# A helical minibinder against a GntR family regulator

The target, a GntR family transcriptional regulator from Streptomycetaceae: MTYGAEENRPLYQQVVDDIQEQIASGRLGPDDKVPSAKVISATYGIANMTAQRALRELQNLGITYGQAGRGSFVRPEAALRLASNARTITNDADYRAVMAEFKQGADKVNASLNEALATGDVTRIIDARTAVEHYWNTSAPQVRELARYTQRVQQAGRNVEDIYTTDS

The starting binder: SSDDLDKLEEIIDELINIIETDIQRLKERLDKLLDSPDSDKEEYKKVLKDLRDEVKKLIKIMDEIEKFAADDDDED

Co-folded model of the target and the binder:
């Protein structure tokens, strides 16, 4: 893999994307130890501080978890989370679509949880767990994209109402 | 205004916390109960209620964002 040649993305982001690909493909599996900053620095030919930033970003994305003194590890659900069709939010319409999908997904999960609570049936409890797991795996990457887009709106000096202005 | 953008940032941070911390922790508790051969039915009910409460928070937050963007523009 060639790093630094892609010009548009910071080096730490290129490393994050590659490690995410390894997790999605199963080359890094559940609870596997993520390479240390030293190993990442050597492997990708980047500064140690950049490798450390990549590791922090993976943890912030909820793809890895840390254990003090032992390093970072792949979350068991990381591959499912990455298999979601998360979209980069580049415009107001993308933002609105992601928010609508969050609400639709939350409504579906709520219905499944209500059914499990009403019946107390183990099958319905397993269905509810599956619905929560699916929603969580599809929502986590999107929430971070919402945050990034909100910051771009602020940097552009736009009002929050502009995101929801409808051309009718 | 900058106050509106600050409020939106707080709302997004709350969404992140609910999804990445609260729901994840409750999902992990539910998974542990399902993996245990002697799981208590009352523990299932409590985890399911807590999950439902967090999901209802998401729904209310998303309704708040939509209302936030719409309410000041309908005076025309």
């Amino acid at each position: 893999m060639t790093y630094g040649a892609e010009e548009n993305r910071p080096l730490y982001q290129q490393v994050v994307d590659d490690i995410q690909e390894q997790i999605a493909s199963g080359r890094l599996g559940p609870d596997d130890k993520v390479p240390s900053a030293k190993v990442i620095s050597a492997t990708y030919g980047i500064a140690n501080m950049t490798a450390q930033r990549a590791l922090r970003e993976l943890q912030n994305l909820g793809i890895t978890y840390g254990q003090a003194g032992r390093g970072s590890f792949v979350r068991p659900e990381a591959a499912l989370r990455l298999a979601s069709n998360a979209r980069t939010i580049t415009n107001d319409a993308d933002y609105r679509a992601v928010m609508a999908e969050f609400k639709q997904g939350a409504d579906k999960v709520n219905a499944s949880l209500n059914e499990a609570l009403a019946t107390g049936d183990v099958t319905r409890i397993i269905d509810a767990r599956t619905a929560v797991e699916h929603y969580w795996n599809t929502s986590a990457p999107q929430v971070r994209e919402l945050a990034r887009y909100t910051q771009r709106v602020q940097q552009a000096g736009r009002n929050v109402e502009d995101i929801y202005t409808t051309d009718s | 205004s900058s106050d509106d953008l600050d409020k939106l940032e707080e709302i997004i941070d709350e969404l992140i916390n609910i999804i990445e911390t609260d729901i994840q922790r409750l999902k992990e508790r539910l998974d542990k109960l399902l993996d245990s051969p002697d799981s208590d039915k009352e523990e299932y009910k409590k985890v399911l209620k807590d999950l439902r409460d967090e999901v209802k928070k998401l729904i209310k937050i998303m309704d708040e964002i939509e209302k936030f963007a719409a309410d000041d523009d309908d005076e025309d």

The binder lays two helices across a helical face of the target. Its first helix runs past Val143, Trp136 and Arg129, and its second past Leu117, Leu113 and Met99. Throughout, residues numbered up to 76 are the binder's, and those from 95 upward are the target's.

All structures and binding outcomes here are computed predictions, not measurements. Each mutant is built on and compared with the template, the best design so far.

## The ends and middle of the site

In Asp4Arg/Lys45Leu/Ile65Gln, the original Asp4 lies near the like-charged Glu161, Lys45 grazes Leu117, and Ile65 grazes Met99 and Tyr164. This mutant is predicted to be a weaker binder than the template. Gln65 hydrogen-bonds to Tyr95, but Glu20 loses its salt bridge to Arg144, which may outweigh the gain.

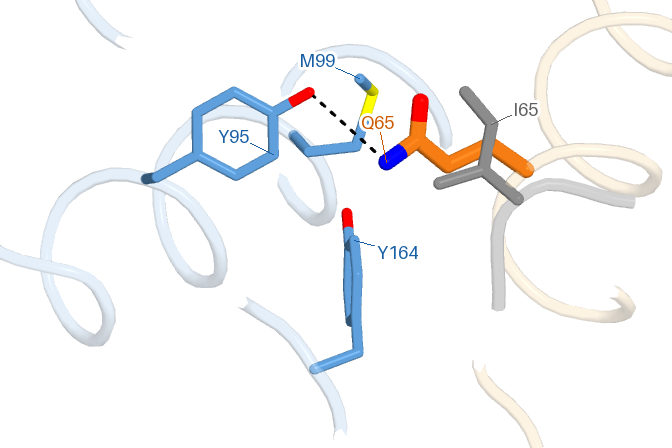
Ile65Gln near Tyr95, Met99 and Tyr164, with the old side chain gray, the new one orange and target residues blue. Dashes in these pictures mark polar contacts in a single prediction; a bond that most other predictions lack is treated as absent in the text.

Ile23Tyr/Lys45Leu/Leu58Met changes Lys45 again, along with residues resting on Trp136 (Ile23) and Tyr135 (Leu58). Modelled binding strengthens, and this mutant becomes the template. Tyr23 packs against Val132, Tyr135 and Trp136 and hydrogen-bonds to the Val132 backbone, while Leu45 meets Leu117 and Ile125. A ring with a polar tip plausibly suits this aromatic patch, though no mutation is tested alone.

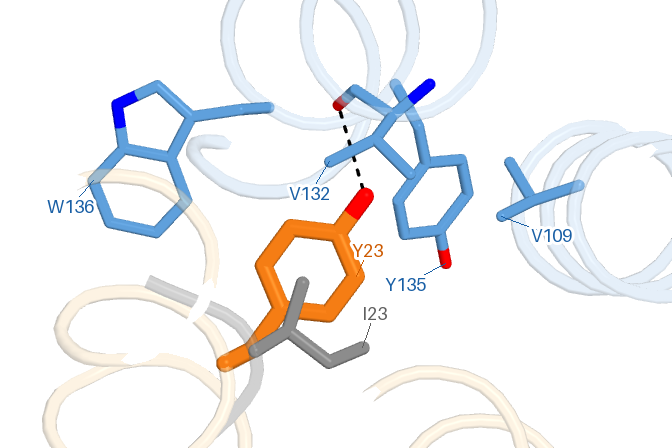
Ile23Tyr among Val132, Tyr135 and Trp136.

Leu5Ser/Ile16Val shrinks side chains touching Gln154 and Val143, respectively. Predicted binding is essentially unaffected, and the template stays. Both smaller residues keep these partners, suggesting that the extra bulk adds little.

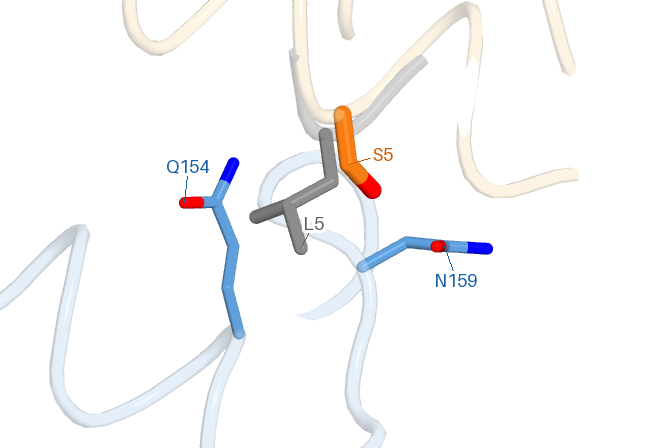
Leu5Ser near Gln154 and Asn159, with the old binder overlaid on the new pose.

## Around Ile125 and Trp136

Asp31Asn/Leu48Phe alters an aspartate paired with Arg129 but close to Glu133, and a leucine on Leu113, Leu117 and Ile125. Binding is expected to match the template's, so neither mutation is kept. Phe48 also reaches Ala116, Ala128 and Arg129, perhaps offsetting the lost salt bridge.

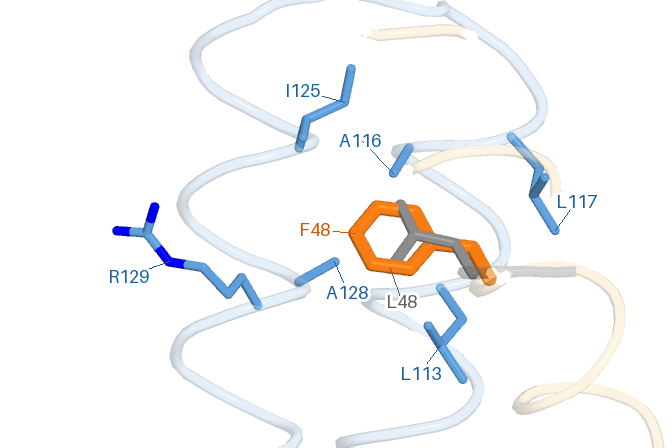
Leu48Phe among Leu113, Leu117, Ile125 and Ala128.

In Leu34Ile/Lys41Asn, the leucine lies against Arg129 and the lysine hydrogen-bonds to the Gly120 backbone. According to the prediction, this variant binds worse than the template. Ile34 keeps its contact, but Asn41 seems too short to make the bond.

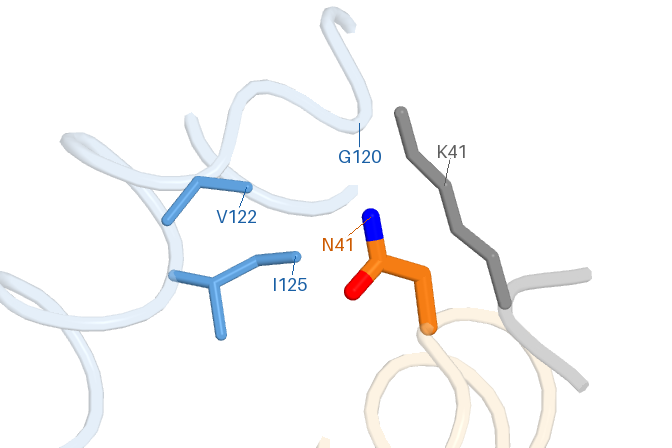
Lys41Asn near Gly120, Val122 and Ile125.

Tyr23His/Arg52Val replaces the tyrosine at Val132 and an arginine that lies across Leu113 and Leu117 and hydrogen-bonds to Asn114. The mutant is predicted to be a far weaker binder. No reliable bound arrangement emerges, so neither smaller side chain can be singled out.

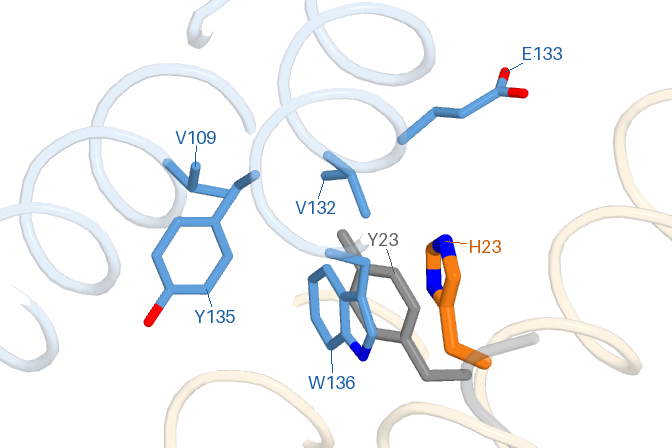
Tyr23His near Val132, Tyr135 and Trp136.

Leu15Trp/Ile19Phe/Ile65Tyr puts rings in place of Leu15 and Ile19, both on Phe102 and Val143, and Ile65, on Met99. Computed binding weakens sharply. Phe19 trades Phe102 and Ala140 for Tyr135, Trp136 and Ser139, and Tyr65 hydrogen-bonds to Tyr95 and Thr150. The contacts do not explain the drop, though crowding is possible.

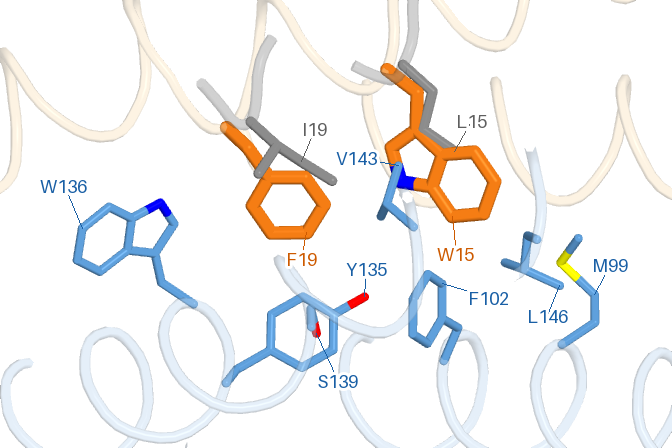
Ile19Phe and Leu15Trp near Phe102, Trp136 and Val143.

## The polar margins and the leucine patch

Glu9Thr/Lys56Trp changes residues that only brush Gln154 and Asn110, respectively. Predicted binding is about the same, and the template is retained. Thr9 hydrogen-bonds to Gln154, but Leu15 and Ile19 leave Val143, possibly cancelling the gain. Trp56 remains peripheral.

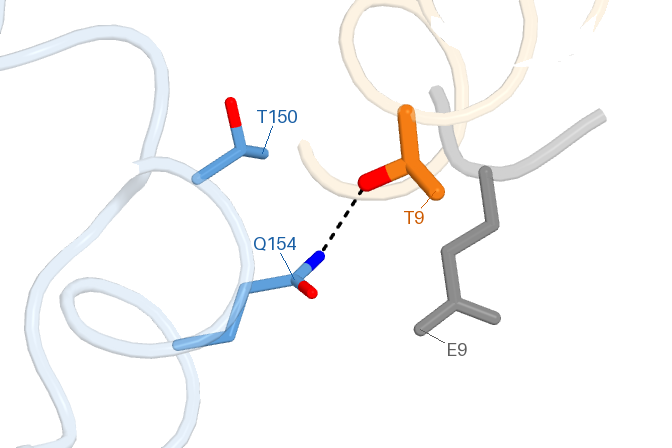
Glu9Thr near Thr150 and Gln154.

Leu48Val/Arg52Tyr alters two residues covering Leu113 and Leu117. Modelled binding is comparable to the template's, and the pair is not adopted. Val48 lets go of Ile125, while Tyr52 spans Asn110, Leu113, Asn114 and Leu117. Broad coverage at 52 may matter more than charge.

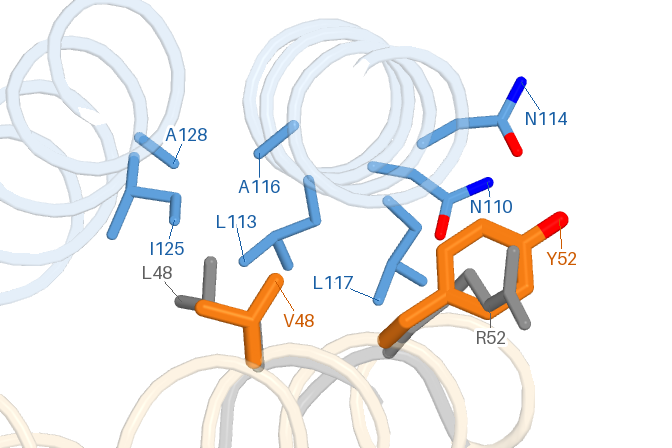
Arg52Tyr and Leu48Val near Leu113, Asn114 and Leu117.

In Lys27Asp/Leu45Asn/Met62Phe, the lysine rests on Val132 and Trp136, the leucine on Leu117 and Ile125, and the methionine on Met99, Phe102 and Lys103. The prediction is much worse binding. Phe62 keeps its neighbors and Asp27 pairs with Arg129, but Asp27 leaves Val132 and Trp136, and Asn45 leaves Ile125. Lost nonpolar packing is a likely cost.

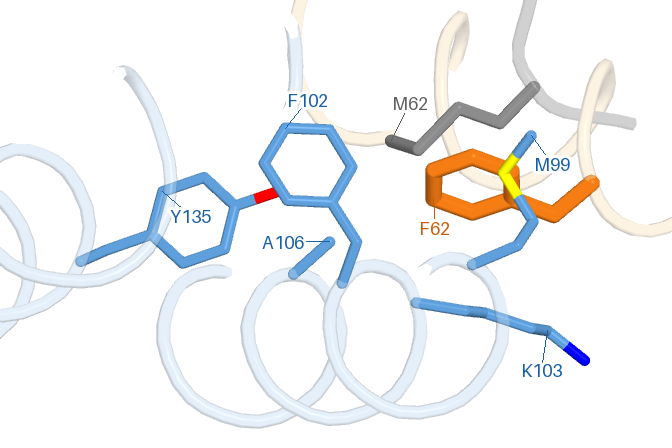
Met62Phe among Met99, Phe102 and Lys103.

Leu48Asp/Arg52Val/Val55Glu changes the pair over Leu113 and Leu117, plus a valine against Ala106 and Asn110. This mutant is expected to bind far more weakly, and no dependable complex is obtained. Carboxylates are costly to strip of water and probably fit this largely nonpolar strip badly, although Arg52Val may contribute too.

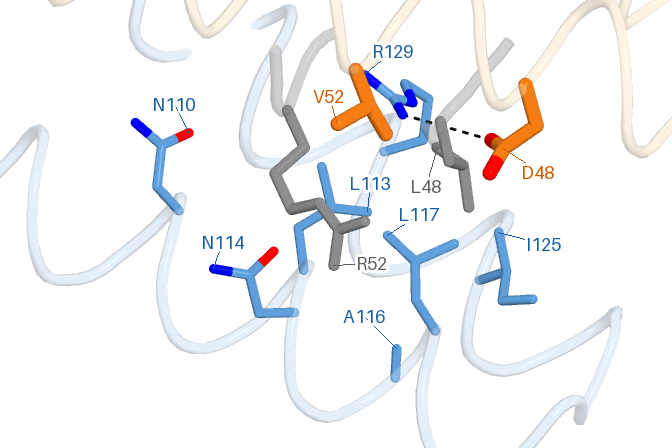
Leu48Asp and Arg52Val near Leu113, Leu117 and Ile125.

## From Arg144 across to Ala106

Glu20Phe/Gln24Phe replaces a glutamate paired with Arg144 and a glutamine lying on Trp136. Predicted binding strengthens, making this the new template. Phe20 covers Trp136, Ala140, Val143 and Arg144, and Phe24 also rests on Trp136. Burying this hydrophobic surface apparently more than repays the lost salt bridge.

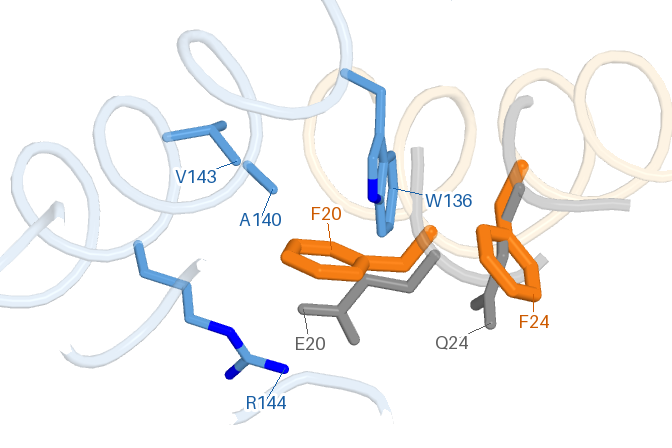
Glu20Phe and Gln24Phe beside Trp136, Ala140, Val143 and Arg144.

Ile16Leu/Ile59Asn changes one isoleucine on Val143 and another on Ala106 and Asn110. Modelled binding is worse. Leu16 extends to Arg144 while Phe20 loses Val143, and Asn59 only skims the target. Either loss of packing could be responsible.

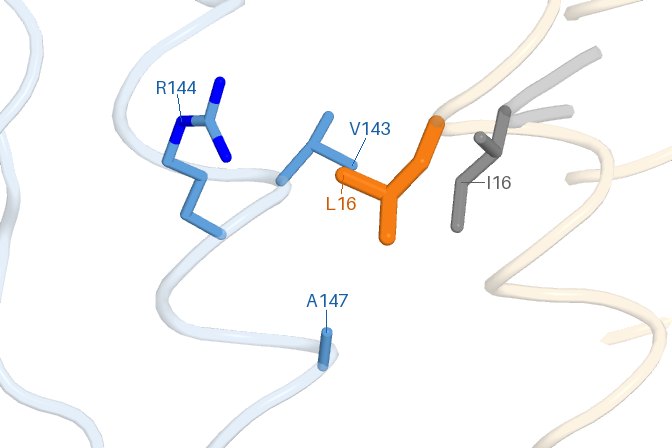
Ile16Leu near Val143, Arg144 and Ala147.

In Asp35Tyr/Val55Asp, the aspartate forms a salt bridge with Arg129 and the valine sits on Ala106, Val109 and Asn110. Binding is expected to be far weaker than the template's. Tyr35 hydrogen-bonds to Arg129 and Asp55 to the Asn110 backbone, but Tyr23 loses its bond to Val132. A charge pressed against Ala106 and Val109 is a likely liability.

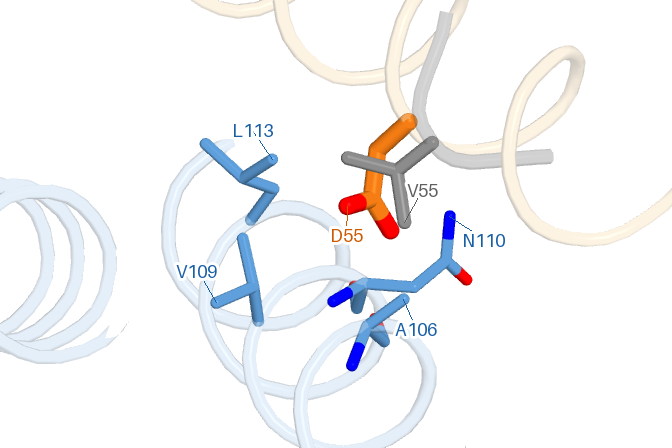
Val55Asp among Ala106, Val109 and Asn110.

## Along both binder helices

Lys41Tyr/Leu51Ala/Arg52Asn alters a lysine now just grazing Gly120, a leucine on Leu113 and Val132, and the arginine across Leu113 and Leu117. This variant is predicted to bind much worse. The binder shifts, and Tyr41 finds no lasting partner. Asn52 hydrogen-bonds to Asn110 and Asn114 but leaves Leu117, and Ala51 leaves Val132, suggesting that the polar bonds cannot replace this packing.

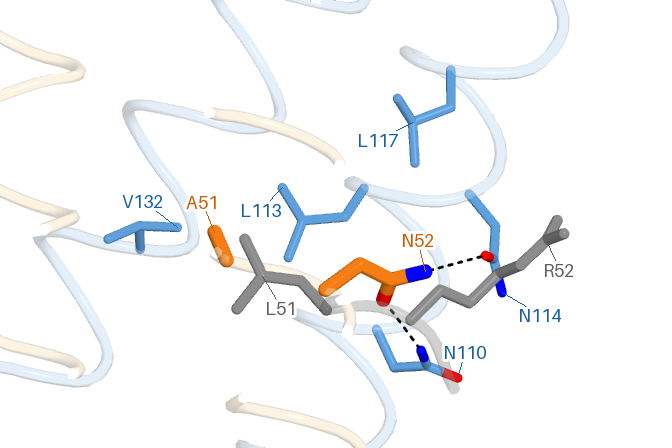
Arg52Asn and Leu51Ala near Leu113, Leu117 and Val132.

Phe20Ile/Lys27Arg/Leu30Phe changes the ring spanning Trp136 to Arg144, a lysine paired with Glu133, and a leucine on Arg129. The model makes this a far weaker binder. Phe30 adds Ile125, but Ile20 hardly reaches the target, Arg27 approaches the like-charged Arg129, and Tyr23 loses its backbone bond. Weakened packing around Trp136 is a plausible cause.

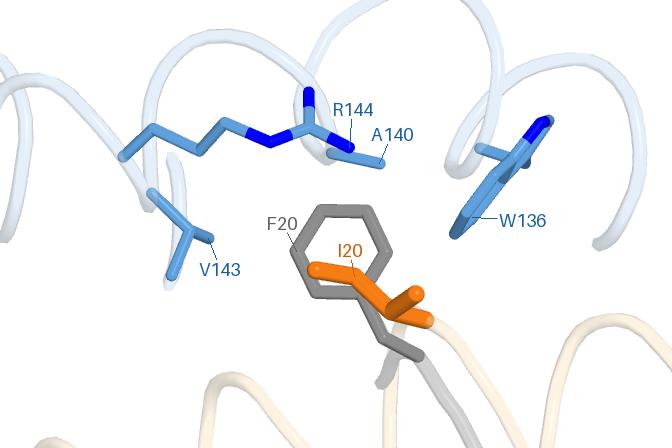
Phe20Ile near Trp136, Ala140, Val143 and Arg144.

In Glu9Met/Leu30Glu/Asp72Glu, Glu9 hydrogen-bonds to Gln154, Leu30 lies on Arg129, and Asp72 brushes Thr165. Computed binding weakens. The binder moves, with Met9 on Met99 and Leu146, Glu30 paired with Arg129, and Glu72 near the like-charged Asp162. Leu8, Ile12 and Leu15 lose packing partners, which may explain the decline.

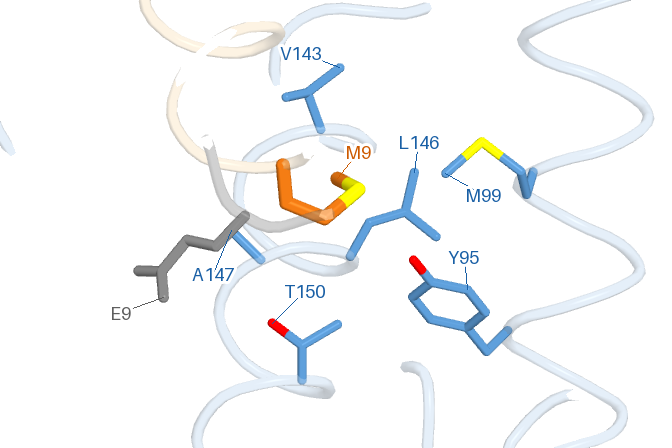
Glu9Met near Met99 and Leu146, with the old binder overlaid on the new pose.

## The whole interface

The best design carries Glu20Phe/Ile23Tyr/Gln24Phe/Lys45Leu/Leu58Met. Its interface is modelled with confidence, and it is predicted to bind better than the starting binder.

Its sequence: SSDDLDKLEEIIDELINIIFTDYFRLKERLDKLLDSPDSDKEEYLKVLKDLRDEVKKMIKIMDEIEKFAADDDDED

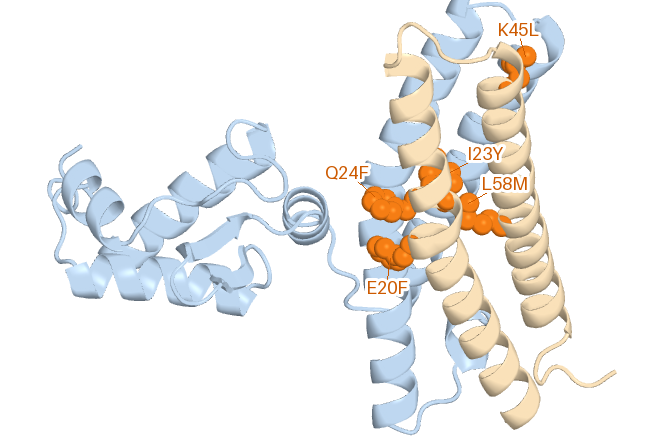
The final complex, with the target pale blue, the binder pale orange and the changed side chains as orange spheres.

On the binder's first helix, the predictions favor aromatic side chains at 20, 23 and 24 around the target's Trp136, with the tyrosine at 23 also bonding to the Val132 backbone. On the second, they favor nonpolar residues at 48, 51, 55 and 59 along the strip from Ala106 to Ile125, and a long or broad residue at 52, such as arginine or tyrosine, covering Leu113 and Leu117. Leu45 and Met58 are carried along but make no notable contact in the final model. Positions 5, 16 and 56 appear more forgiving.

The predictions disfavor acids at 48 or 55, short side chains at 52, and rings introduced together at 15, 19 and 65. These lessons all come from combined mutations, but they suggest that a new hydrogen bond or salt bridge seldom compensates for lost hydrophobic packing on this target.